Scientist: The target is a GFA family protein from a Gammaproteobacteria bacterium.

Target sequence: MIKHQGGCHCGRIRFEVLAPEVITVSQCNCSICSKSGYLGLIVPRDRFTLTSGEECLGEYTFNTGIAKHLFCTTCGIKSFYIPRSHPDGVSINARCLDRGTVKEMTIKQFDGQNWERYYLEGRAEEYPGKSRNAWQGPAADTEQA

Starting binder: VKEELIRLAEDITDPAELKRRLLDRLDAVPDDADLRDAIVALFTHLIRAGRRNPARRRDFRRVMAAIYLRYVDRFAQDDTFFGFGFFLFQ

Co-folded model of the target and the binder:
């Protein structure tokens, strides 16, 4: 475990996170994660410290109105997310970590809409990390897949 | 172990008590392979149960997230376990 630092682009939001030097992150094919470039690193909440910029956090919601996405109100960057339903964990956007502390990163790809169904059907191995990305650009609607 | 965990999940309605009881039982599993298999079996059951009873789905996800975070360091390289993290924190 080492201390990583990160934040938004403008520097108003800053945080620290305890995590290994070698990390595995998730890449969801849903449209908001694809458009924002979000690479999810999940840690226990007690390993995360927001060091500045709480007043600069905005929430974006769509469809159901449930807040799922945090961003910097100044520069728009999604640097982390804390689910209201289980605040004991935090998702960190690994693209927002400062350079120099991550020695190796493995990216595993997921179908954000279909993972649960595929898992229960015994087909989950067709998704994470082992499946090629079948998505072929902007014509695909990954929110459904 | 698996049968005990599933029985707890069927018998206990309160999510805070369910979380406590499941974590206590899982913490007592000495072998990592057995612990991993117990978590996978439990999570598979909870996902199915949440589909059959949508009113319980949020509570089950909260309990699963607590368990996931408790053991995240032990199973960081397990593809199935990592997929649960994605499912819970997407």
């Amino acid at each position: 475990m080492i201390k990583h630092q990160g934040g938004c682009h403008c520097g108003r939001i800053r945080f620290e996170v305890l995590a290994p030097e070698v990390i595995t992150v998730s890449q969801c094919n849903c449209s908001i994660c694809s458009k924002s470039g979000y690479l999810g690193l999940i840690v226990p909440r007690d390993r995360f410290t927001l060091t500045s910029g709480e007043e600069c956090l905005g929430e974006y919601t769509f469809n159901t109105g449930i807040a799922k996405h945090l961003f910097c109100t100044t520069c728009g960057i999604k640097s982390f997310y804390i689910p209201r339903s289980h605040p004991d964990g935090v998702s960190i956007n690994a693209r927002c970590l400062d350079r120099g502390t991550v020695k190796e990163m493995t990216i595993k790809q997921f179908d954000g809409q279909n993972w649960e169904r595929y898992y229960l059907e015994g087909r989950a191995e067709e998704y994470p990390g082992k499946s090629r990305n079948a998505w072929q650009g902007p014509a695909a609607d990954t929110e459904q897949a | 172990v698996k049968e005990e965990l599933i029985r707890l999940a069927e018998d206990i309605t309160d999510p805070a008590e369910l979380k406590r009881r499941l974590l206590d039982r899982l913490d007592a599993v000495p072998d990592d392979a057995d612990l991993r298999d117990a978590i996978v079996a439990l999570f598979t059951h909870l996902i199915r149960a949440g589909r059959r009873n949508p009113a319980r789905r949020r509570d089950f996800r909260r309990v699963m997230a607590a368990i996931y975070l408790r053991y995240v360091d032990r199973f960081a390289q397990d593809d199935t376990f990592f997929g649960f993290g994605f499912f819970l924190f997407q």

Colleague: Every structure and outcome here is a computational prediction, not a measurement.

Scientist: What does D79A do to the starting binder, our reference?

Colleague: It is predicted to diminish binding sharply. Binder D79 forms a salt bridge with target K108, which the small, uncharged alanine only grazes. Nearby, binder F82 loses target S26 and F110, so the charge pair may steady this stretch.

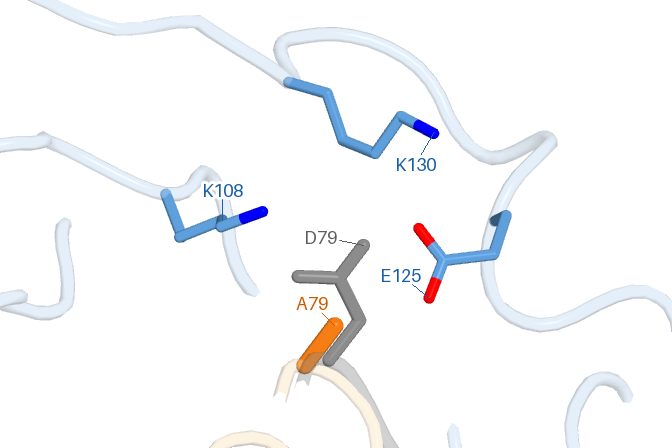
Binder edit D79A near K108, E125 and K130, with the old side chain gray, the new one orange and target residues blue. Dashes in these pictures mark polar contacts in a single prediction; the text counts only contacts that most of the models share.

Scientist: And D73G+F87R?

Colleague: That ranks far lower, with no reliable bound structure. In the reference, binder D73 pairs with target R47, and binder F87 lies against target W115 and E116. Losing either the charge or the aromatic ring could be responsible.

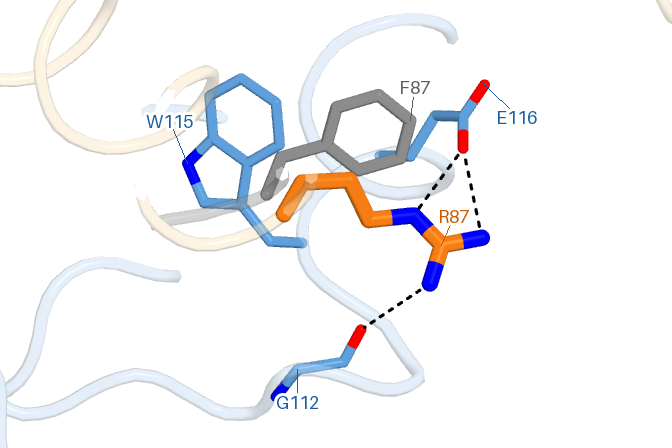
F87R beside target G112, W115 and E116.

Scientist: How does D73H+D79L+F82W+L88M fare?

Colleague: It is expected to hurt badly, and its placement is uncertain. The salt bridges to target R47 and K108 lose their acids, while a larger ring replaces binder F82 against the target's T24–S26 strand. Given D79A, I suspect D79L contributes.

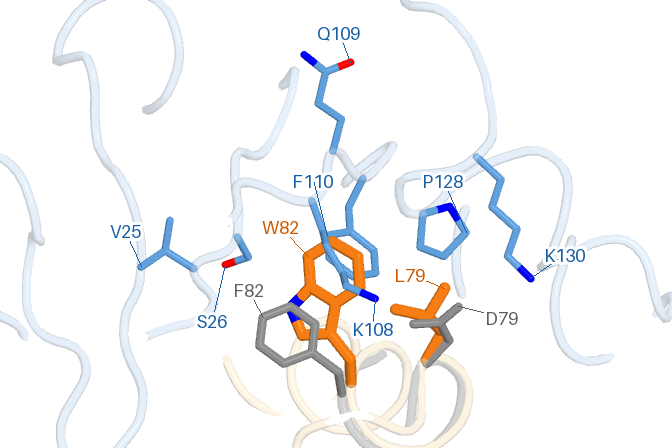
F82W and D79L laid onto the reference pose, near target V25, S26, K108 and F110.

Scientist: What about I47M+R51K+R62H+L88A?

Colleague: This design ranks lower. Binder M47 adds contact with target W115, but K51 touches target E116 without arginine's salt bridge. The binder's hydrogen bonds from R62 to the target's S85 backbone and from the L88 backbone to target H86 also disappear. Those polar losses may outweigh the added contact.

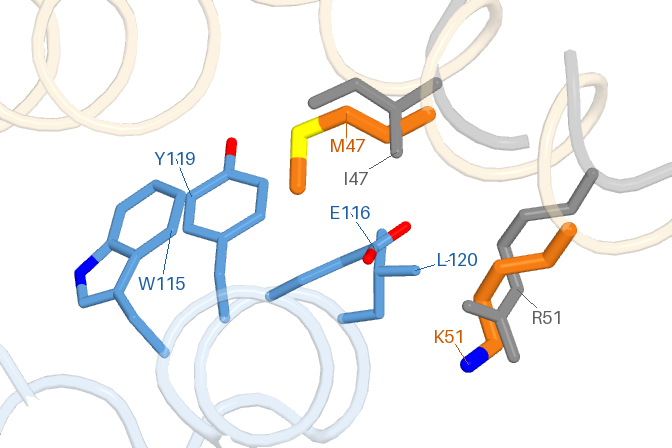
I47M and R51K beside target W115, E116, Y119 and L120.

Scientist: Suppose we make F84Y+F86A.

Colleague: The pair is predicted to be deleterious. Binder Y84 keeps target Y119 but leaves W115. Where binder F86 spans target C28, F110, G112 and W115, alanine reaches only F110. The binder shifts, and its T44 loses a hydrogen bond to target Y119. Uncovering W115 from both positions may be the cost.

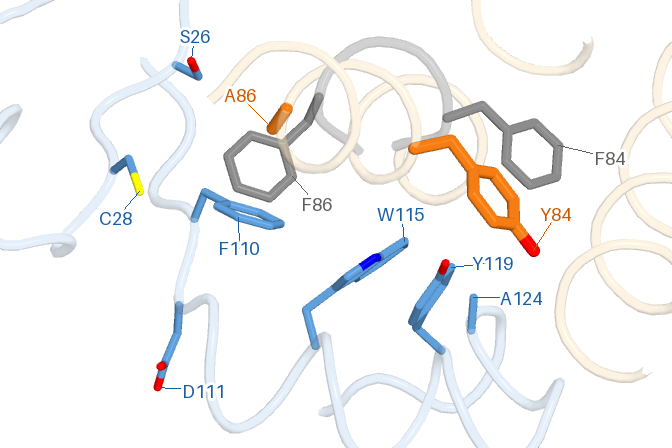
F86A and F84Y near target C28, F110, W115 and Y119.

Scientist: What happens with I47M+F86W?

Colleague: It is expected to hurt. Binder M47 again reaches target W115, and W86 retains the phenylalanine's partners while adding target S26 and D111. These broader contacts don't explain the drop.

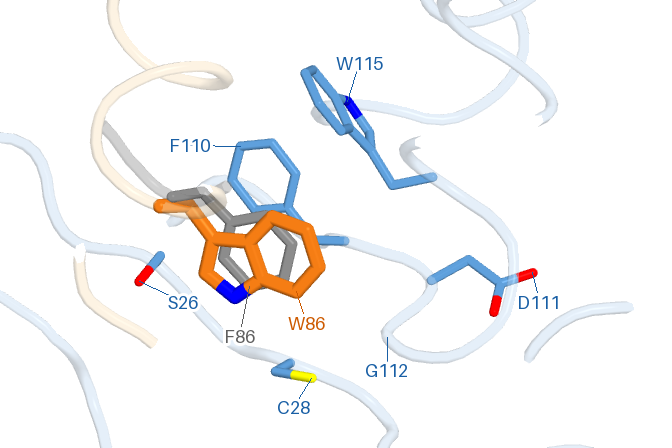
F86W against target S26, C28, F110, D111 and W115.

Scientist: And I47F+R57I+Q77M+F87L?

Colleague: It ranks far lower, without a dependable pose. Binder Q77 has no stable partner in the reference, but I47, R57 and F87 all meet target E116, R57 through a salt bridge. Remodelling so much around that glutamate may be the problem.

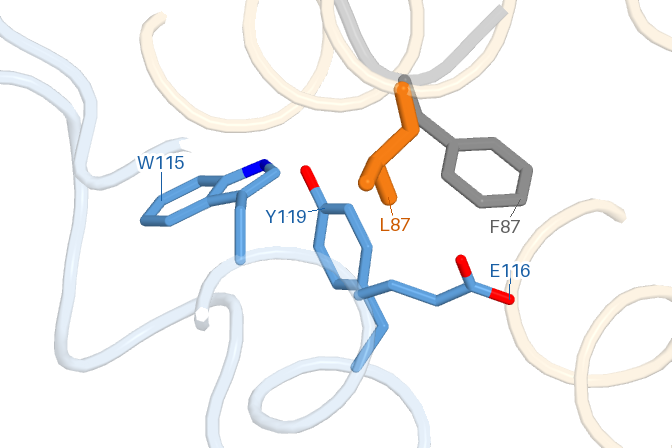
F87L near target W115, E116 and Y119.

Scientist: Where does L69V+T80W+F84M+L88Q land?

Colleague: Far lower in the ranking, with the complex unresolved. The edits shorten binder L69 beside target P44, add bulk at T80 near target Y119, remove the F84 ring from target W115 and Y119, and make L88 polar. I can't separate their effects.

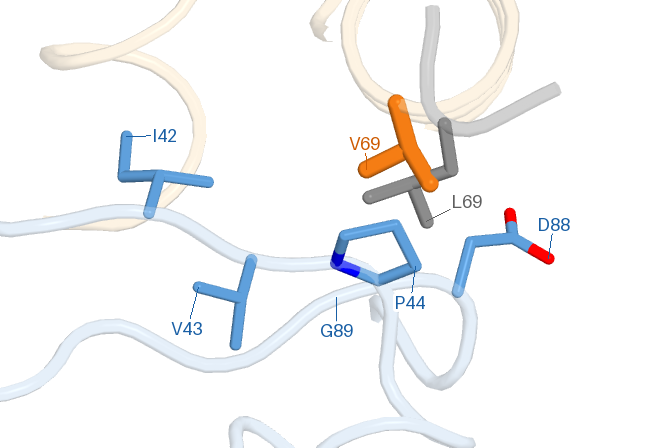
L69V near target I42, P44, D88 and G89.

Scientist: What do you make of R57G+G85L?

Colleague: Predicted binding diminishes greatly. Binder position 57 loses its salt bridge to target E116, while L85 presses against target I42, which glycine only skims. The binder moves, its T44 leaves target Y119, and its D37 approaches the like-charged target E125. The leucine may be wedging the surfaces apart.

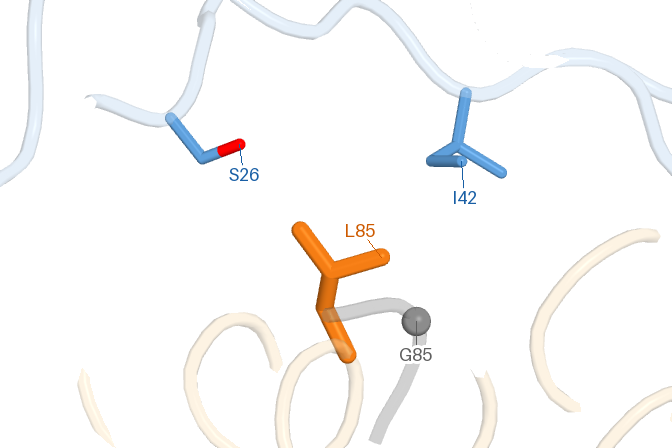
G85L beside target S26 and I42.

Scientist: How about T44V+F89Q?

Colleague: That is predicted to be strongly deleterious, and no trustworthy pose emerges. Valine lacks the hydroxyl that lets binder T44 hydrogen-bond to target Y119. Polar glutamine probably suits the site among target I42, P83, H86 and G89 less well than binder F89 does. Either could matter.

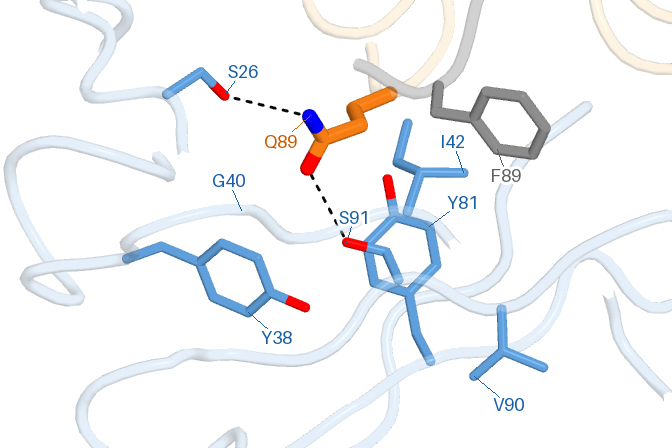
F89Q near target G40, I42, Y81 and V90.

Scientist: And T44I+R51L+G85D+F89L?

Colleague: Again far lower, with no convincing placement. The binder gives up the T44 hydroxyl, the R51 charge facing target E116 and the F89 ring. D85 would also put a charge beside hydrophobic target I42, plausibly a poor match.

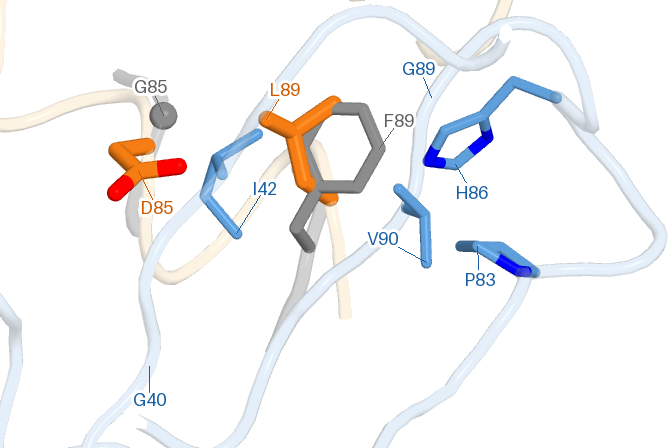
F89L and G85D laid onto the reference pose, near target I42, P83, H86 and G89.

Scientist: What comes of I47F+L69V+T80R+F86L?

Colleague: It is expected to hurt. Binder R80 gains a backbone hydrogen bond with target Y119, but F47 loses that tyrosine, V69 loses target G89, and L86 loses target G112 and W115. The binder's T44 hydrogen bond and R57 salt bridge go too, suggesting a poorer fit along the target's W115–L120 helix.

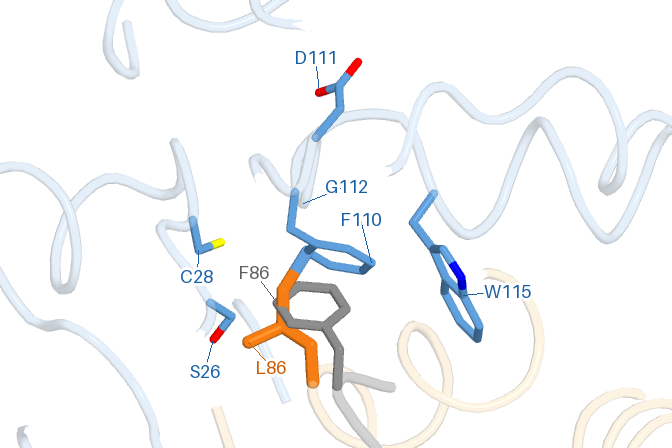
F86L near target C28, F110, G112 and W115.

Scientist: What is the outlook for R51A+D73G?

Colleague: It ranks much lower, and the pose is undetermined. Binder R51 and D73 can no longer form salt bridges with target E116 and R47. These pairs may hold the binder in register, though neither edit appears alone.

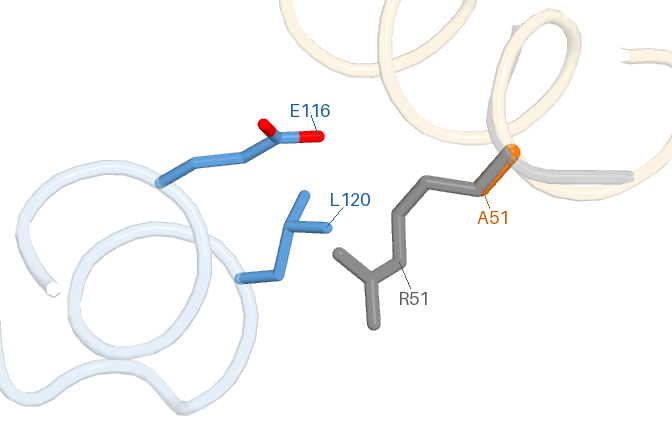
R51A laid onto the reference pose, near target E116 and L120.

Scientist: And V72L?

Colleague: It is predicted to boost binding, so it replaces the starting binder as the reference. Binder L72 rests on target P44, as valine does, and binder R58 now touches target S85. The longer hydrophobic side chain may fit the proline more snugly.

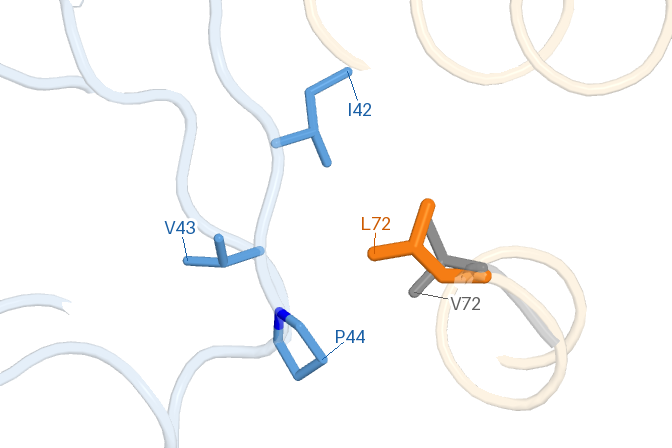
V72L beside target I42, V43 and P44.

Scientist: What does R58D+L69V+F86A+F87W do on top of that?

Colleague: The combination is expected to help and becomes the reference. Binder W87 keeps the contacts with target W115 and E116 and adds a hydrogen bond to E116, which phenylalanine cannot donate. Binder D58 stays against target S85, V69 retains target P44 and D88, and A86 touches only target F110. Binder K19 also gains a salt bridge with target D88.

Scientist: Don't L69V and F86A also appear in lower-ranked designs?

Colleague: Yes, so their effect may depend on context, or the other edits may offset them. The tryptophan is a plausible contributor, but nothing isolates it.

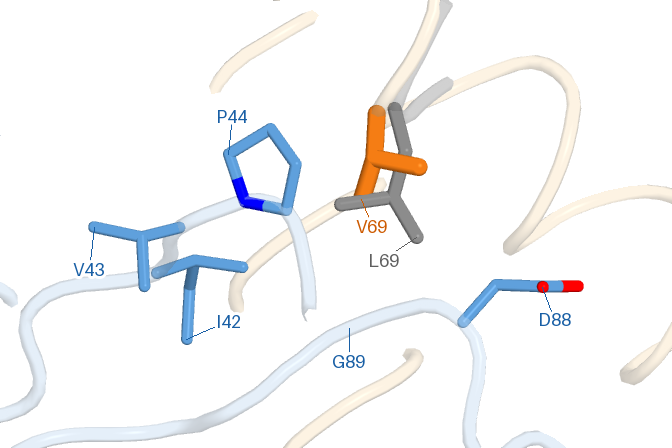
L69V beside target I42, P44, D88 and G89.

Scientist: And I47L+R62Y?

Colleague: That ranks higher and is carried forward. Binder L47 keeps target E116 and L120 but lets go of W115 and Y119. Binder Y62, like the arginine in the reference, only brushes the target loop around S85 and H86. The contacts leave this gain unexplained.

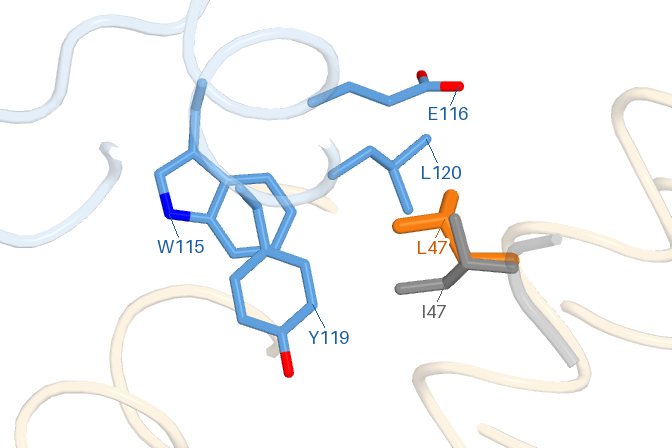
I47L near target W115, E116, Y119 and L120.

Scientist: Which design is best overall?

Colleague: This last one, carrying I47L+R58D+R62Y+L69V+V72L+F86A+F87W. It ranks far higher than the start, with a confidently predicted interface.

Final binder: VKEELIRLAEDITDPAELKRRLLDRLDAVPDDADLRDAIVALFTHLLRAGRRNPARRDDFRYVMAAIYVRYLDRFAQDDTFFGFGAWLFQ

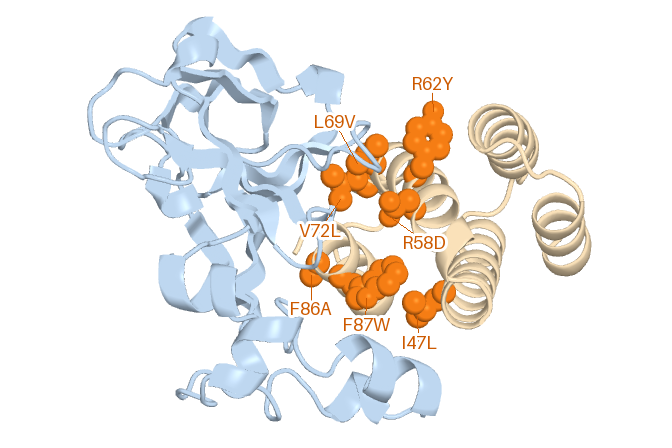
The final complex, with the target pale blue, the binder pale orange and side chains that differ from the start as orange spheres.

Scientist: So what does this target want from a binder?

Colleague: The predictions favor hydrophobic contact framed by charge pairs. Along the target's W115–L120 helix, that means a hydroxyl at binder 44, an aliphatic side chain at 47, arginine at 51, and aromatics at 84 and 87, with tryptophan at 87 able to hydrogen-bond to target E116. Binder F82 covers the target's T24–S26 strand, F89 sits by target I42 and H86, and aliphatic residues at 69 and 72 suit the area around target P44. Acids at binder 73 and 79 complement target R47 and K108, while binder K19 meets target D88.

The predictions argue against removing the salt bridges, replacing the rings at binder 84 and 89, putting bulk or charge at 85, or assuming that more contact at 86 is better. Only D79A and V72L appear alone, so the other preferences are inferred from combined edits and retained contacts.